# Nanobody design review: a DUF3969 family protein

Target, a DUF3969 family protein from Erysipelotrichia (possibly one domain of it): MVIPKQFEGLQDLEAMLLTSILGTFVALSEDLISFRQAESYWLSDLTADLFEEMNLSEEIVNILHEGIRLKELIEFGNIYYDAIDKLIHDCKSLIANYYTEYQQEEESTFSSLLN

Starting nanobody, numbered sequentially along the chain: QVQLVESGGGSVQAGGSLRLSCAASGNISNIWLIGWFRQAPGKEREGVAALQIASGKPYYADSVKGRFTVSLDNAKNTVYLQMNSLKPEDTALYYCAAFREFGFSSSVPRKEFLYWGQGTQVTVSA

The predicted pose of the binder on its target:
Amino acid sequence: MVIPKQFEGLQDLEAMLLTSILGTFVALSEDLISFRQAESYWLSDLTADLFEEMNLSEEIVNILHEGIRLKELIEFGNIYYDAIDKLIHDCKSLIANYYTEYQQEEESTFSSLLN
Amino acid sequence: QVQLVESGGGSVQAGGSLRLSCAASGNISNIWLIGWFRQAPGKEREGVAALQIASGKPYYADSVKGRFTVSLDNAKNTVYLQMNSLKPEDTALYYCAAFREFGFSSSVPRKEFLYWGQGTQVTVSA
């Protein structure tokens, strides 16, 4: 598979958005913000529709949809917090993968230039 | 492709009992949680009770603890909500919902992680 030598601006945006969404999930899990606050930031159908229109990756849009539906679990105690923890884990994995792929592409490009 | 059909609603006097049923059909093999929700006119929908399918572990909102019991009949793929000591404030449209597992490990499209029934009315008169 041919991977572009330069990182796309969209991929930088996705990494920044994932990081912000991760921060929102962490704040929710620690009871630092309410679910209503998280909706005003990221967790709304309007935001998910906008991300689809921007052609952001399916993984980000899916995490957003799962986050939006967390509100249905608020009354159920540990289930709510367990679901948030899973979404935190998924956000961390995607962020790490973006940086791992970026590092691999940089190293490959740099090595090619040295030859 | 999950279908949920509620039944068992009706009118009852305060202090009475009703049993709601949520029959699930379709692709239900990876449903993780079935929850009961209710919405009174002019109010936001609120969670009432839920059952983790594999473990049988129930969860209850504080407003219904001790009065409501959730259970599963595996043979019929049906979750029940037994409502005892009913109060006028329990009057609402009751929905069941089915949740697939959260996270990447669920391997389903994320828009399809939550399915709703059509609802069944419960009316409790003073």

All structures and binding changes here are computational predictions, not laboratory measurements.

## CDR3 against the target's helices

The first candidate combines F99I and F102L, and ranks far lower than its parent, the starting design. In the parent's CDR3, Phe99 rests on the target's Glu72 and Leu73, while Phe102 lies against Glu66, Leu70, Leu73, Ala83 and Leu87. The candidate cannot be placed reliably on the target. Smaller aliphatic side chains may leave this surface underfilled, though neither swap can be blamed individually.

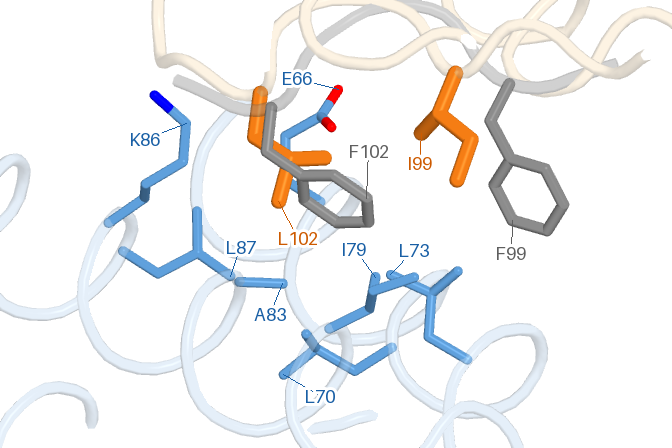
F99I and F102L near target Leu70, Leu73 and Leu87, with old side chains gray, new ones orange and target residues blue. The close-ups each come from a single predicted structure, whose polar contacts are dashed; the text counts only contacts that most of the models share.

F102W alone is predicted to weaken binding. The tryptophan keeps most of the phenylalanine's partners, loses target Leu70, and adds packing and a backbone hydrogen bond with Lys86. The binder's Trp116 also leaves target Glu72. The larger ring may fit less deeply among the leucines.

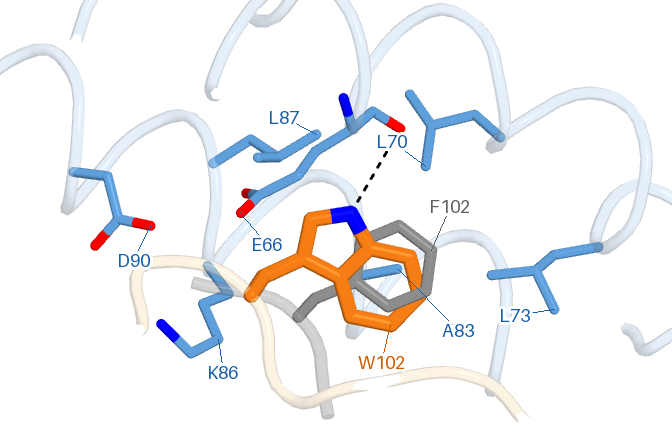
F102W beside target Leu70, Leu73, Lys86 and Leu87.

With L114F, the design ranks lower. The binder's Leu114 lies against target Arg69, whereas phenylalanine moves onto Glu72, which loses its packing with the framework's Phe37 and Trp116. The ring seems to compete with those residues, and new CDR2 bonds to target Asp82 do not compensate.

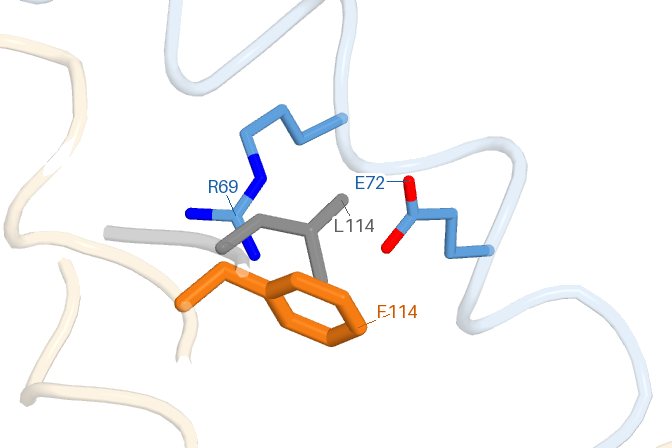
L114F with target Arg69 and Glu72.

Together, G103Q and F104V are predicted to strengthen binding, and this candidate becomes the parent. Gly103's backbone hydrogen bond to target Glu66 disappears, and Gln103 finds no lasting partner. Val104 keeps Phe104's packing on target Glu59, Ile63 and Asp90, gives up Leu94, and moves its backbone hydrogen bond from Asp90 to Asn62. The binder's Phe102 also reaches Asn62, leaving Leu70, Leu73 and Ala83. The loop may be settling into a better seat, but the swaps' contributions cannot be separated.

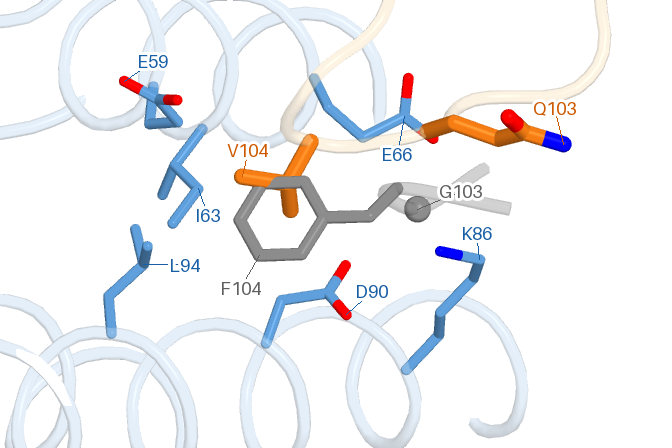
G103Q and F104V near target Glu59, Ile63, Glu66 and Asp90.

## CDR3 around the target's Asn62 and Arg69

F113Y ranks higher and is carried forward. In the parent, Phe113 touches target Asn62 and Arg69 and makes a backbone hydrogen bond to the latter. Tyrosine retains only the Arg69 packing, so local contacts do not explain the gain. It may arise in CDR2, where Gln52 takes over target Ile79 from Tyr59, and Tyr59 now packs against Glu75 and bonds to its backbone.

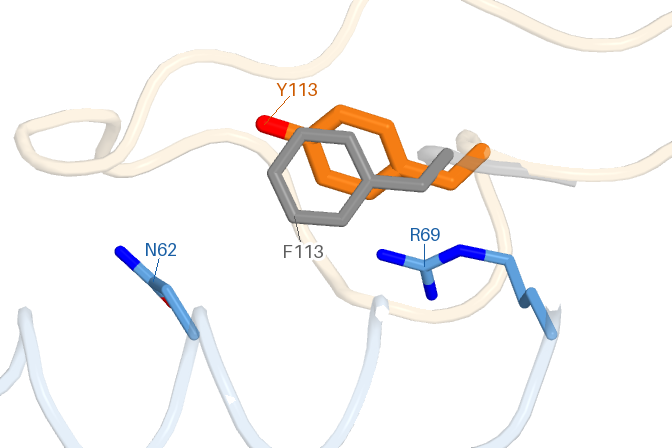
F113Y with target Asn62 and Arg69.

Predicted binding weakens sharply with S105K. Like the serine, the lysine only grazes target Glu59, so its charge earns no salt bridge. The binder's Phe102 loses a backbone hydrogen bond to target Lys86, while Tyr113 gains contacts with Asn62, His65 and Glu66. These changes do not clearly account for so large a drop.

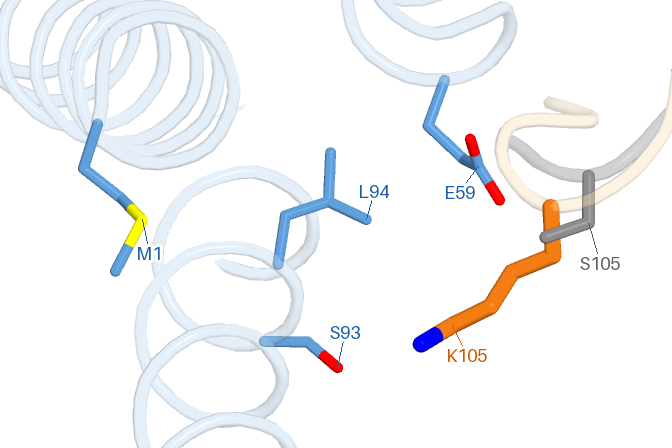
S105K near target Glu59, Ser93 and Leu94.

The Y113Q candidate ranks below the parent. Tyrosine's packing on target Arg69 gives way to a backbone hydrogen bond, and the binder's Phe99 and Arg100 also engage that arginine. A flexible, polar glutamine may cover Arg69 less well than the ring does, despite the added bonds.

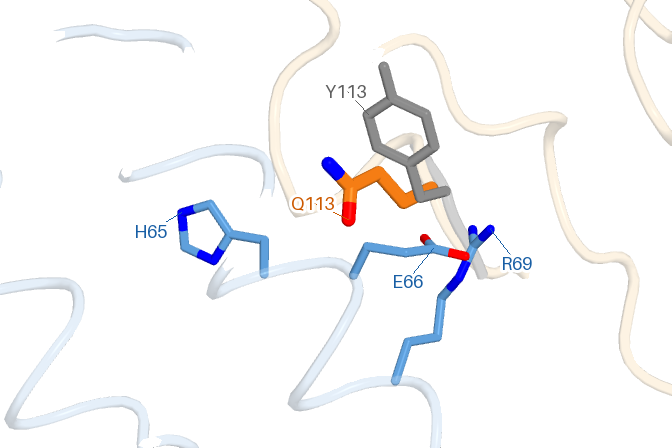
Y113Q beside target His65, Glu66 and Arg69.

Pairing S106D with Y113P is predicted to weaken binding greatly, and no dependable pose emerges. In the parent, Ser106 makes a backbone hydrogen bond to target Asn62, and Tyr113 covers Arg69. Aspartate brings negative charge toward an acidic surface, and proline restricts the loop's backbone. Either could be responsible.

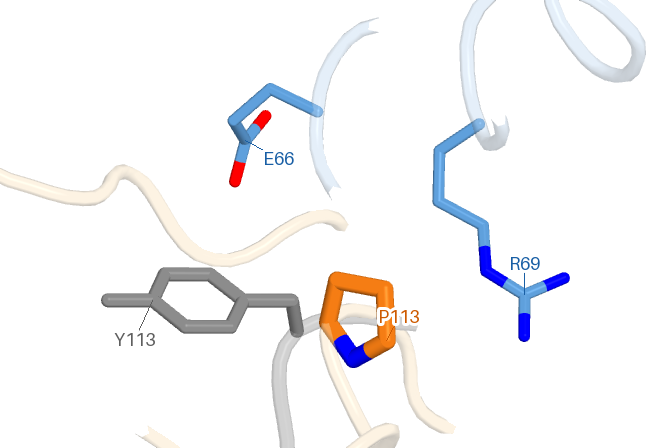
Y113P, one of the paired swaps, with target Glu66 and Arg69.

## The target's Glu75–Ile79 stretch and neighbouring helices

Y59R, in CDR2, ranks far lower. Tyr59 lies along target Glu75, Phe76 and Gly77 and hydrogen-bonds to the Glu75 backbone. Arginine touches Phe76 and Ile79 but forms neither that bond nor a salt bridge, and the binder's Tyr113 slips off Arg69. A long, charged side chain appears poorly matched to a site offering backbone groups and hydrophobic side chains.

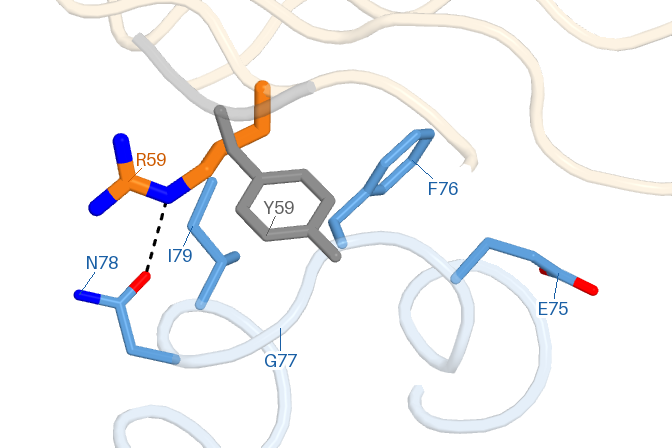
Y59R along the target stretch from Glu75 to Ile79.

Combining L33F and F99S also weakens predicted binding severely, leaving no trustworthy pose. The parent's Leu33, in CDR1, rests on target Ile79, and its Phe99 covers Glu72 and Leu73. Added bulk could crowd the first site, while serine could leave the second bare. Both candidates that replace Phe99 lose their pose, but each carries another swap.

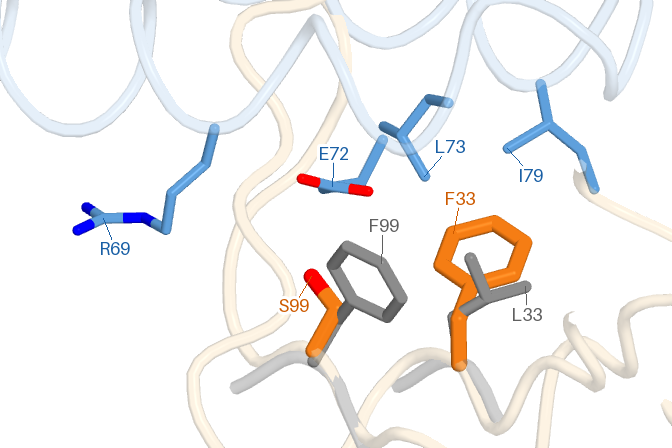
L33F and F99S laid onto the parent's pose, with target Arg69, Glu72, Leu73 and Ile79.

S106Y with Y113Q ranks lower. Tyr106 merely brushes target Asn62, losing the serine's backbone hydrogen bond, while Gln113 bonds to Asn62 and Arg69 and packs on the latter. The pose shifts, and the binder's Tyr59 leaves target Glu75 for Ile79. Y113Q already ranks lower alone, so the cost of Tyr106 is uncertain.

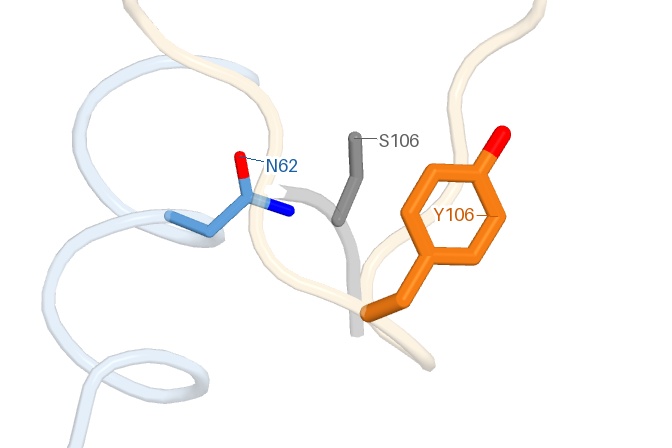
S106Y, one of the paired swaps, next to target Asn62.

A large predicted weakening follows S105W and R110L. Where Ser105 hardly meets target Glu59, tryptophan reaches Ser93, Leu94 and Asn97. Leu110 keeps Arg110's contacts with target His65 and Arg69 but cannot replace its salt bridge to Asp49. The binder's Gly47 and Tyr59 also lose their hydrogen bonds to Glu75. The missing charge pair is a plausible cause, although bulk at position 105 may contribute.

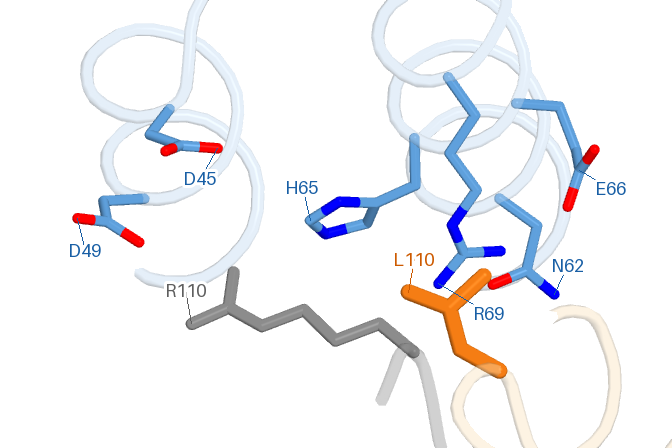
R110L, one of the paired swaps, with target Asp45, Asp49, His65 and Arg69.

L114Y falls far lower in the ranking. It replaces the binder leucine lying against target Arg69, and the resulting pose is too uncertain to give contacts. Taken with L114F, this suggests that the position has little room for an aromatic ring.

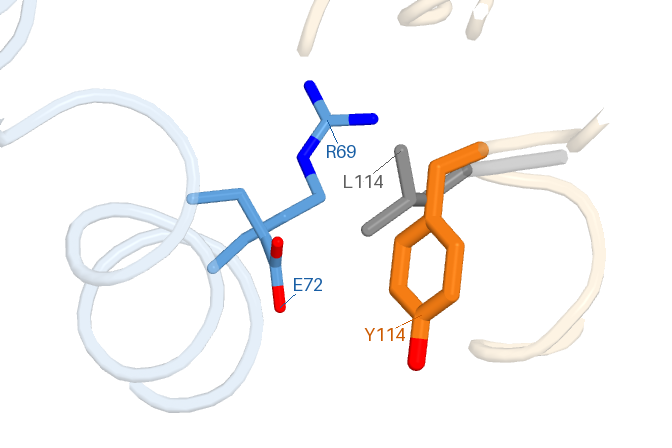
L114Y near target Arg69 and Glu72.

## CDR2 and the Arg69 face of the target

Y59N and Y113L together are predicted to strengthen binding, making this the new parent. Asn59 trades tyrosine's bond to the target's Glu75 backbone for bonds to the Phe76 backbone and Asn78, and packs on Phe76 and Ile79. Its short amide seems well suited to these polar groups, while the binder's Ala61 now touches Glu75. Leu113 keeps the packing on target Arg69 and adds a backbone hydrogen bond to it, plus contact with His65. The binder's Phe99 and Arg100 close in on Arg69 too. Either swap, or both, may supply the gain.

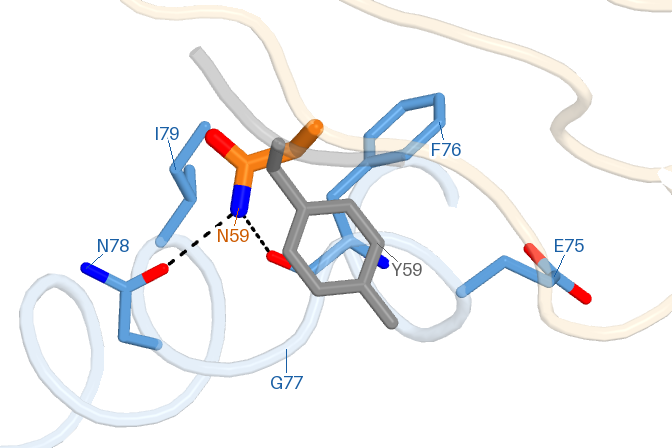
Y59N, one of the paired swaps, beside target Phe76, Asn78 and Ile79.

The candidate with A50Y ranks lower. The binder's small Ala50 sits against target Phe76, whereas tyrosine meets Ile79 and the pose moves. Trp32 gains target Asp82, Ala83 and Lys86, but the framework's Phe37 and Arg45 lose Glu72, and Gly47 loses Glu75. The added bulk probably levers the framework away.

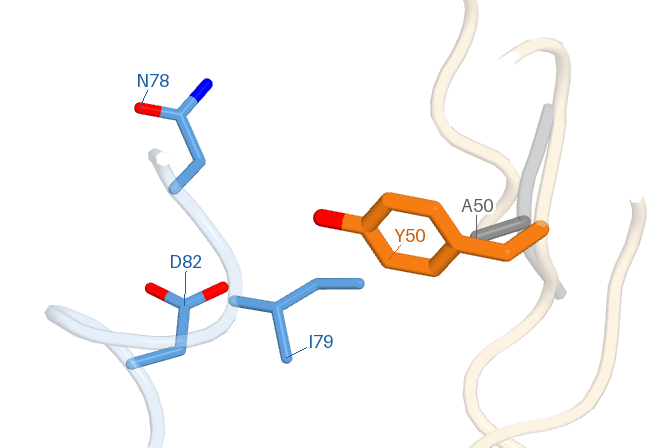
A50Y with the parent laid onto the new pose, near target Asn78, Ile79 and Asp82.

L113F, which restores the starting residue, is predicted to weaken binding. Phenylalanine retains the backbone hydrogen bond to target Arg69 but loses leucine's packing on His65 and Arg69, and the binder's Ser107 loses its bond to Glu58. In this background, the branched leucine appears to fit better than a flat ring.

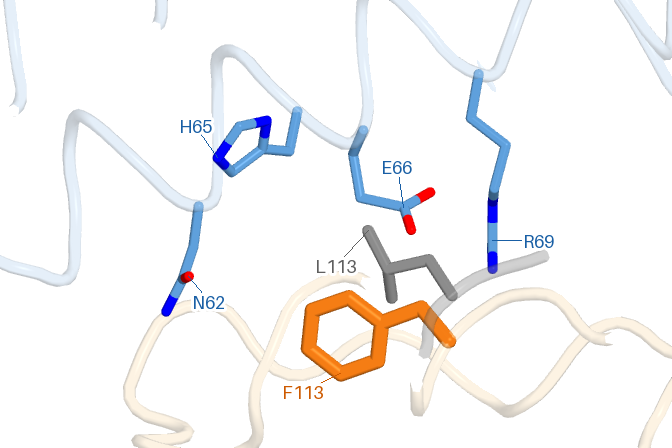
L113F among target Asn62, His65, Glu66 and Arg69.

## What the target wants

The best design carries Y59N, G103Q, F104V and F113L. It ranks far higher than the start, with a confidently modelled interface.

Final sequence: QVQLVESGGGSVQAGGSLRLSCAASGNISNIWLIGWFRQAPGKEREGVAALQIASGKPNYADSVKGRFTVSLDNAKNTVYLQMNSLKPEDTALYYCAAFREFQVSSSVPRKELLYWGQGTQVTVSA

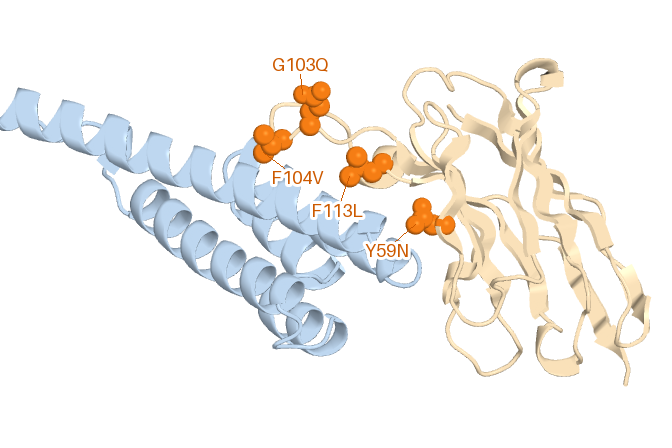
The final complex, with the target pale blue, the binder pale orange and side chains that differ from the start as orange spheres.

Along the target's helices, the predictions favor hydrophobic side chains of the right size. The binder's Phe99 covers Arg69, Glu72 and Leu73, and Phe102 lies against Asn62, Ile63, Glu66 and Leu87. Val104, tested only with Gln103, sits on Glu59, Ile63 and Asp90. Leucines at binder positions 113 and 114 flank target Arg69. Polar anchors accompany this packing: the binder's Arg110 pairs with Asp45 and Asp49, Ser107 bonds to Glu58, and the backbones of Val104 and Ser106 bond to Asn62.

Around target Phe76 and Ile79, the predictions favor a small residue at binder position 50 and a neutral hydrogen-bonding one at 59, with Trp32, Leu33 and Gln52 covering Ile79. They also favor keeping the framework seated, with Phe37, Arg45 and Trp116 on target Glu72 and Gly47 on Glu75.

The predictions disfavor aromatic rings at binder positions 50 and 114, tryptophan at 102 and glutamine at 113. They also disfavor positive charge placed without a partner, as with Arg59 and Lys105. Replacing Phe99, Ser106 or Arg110 looks risky, though that evidence comes only from paired swaps.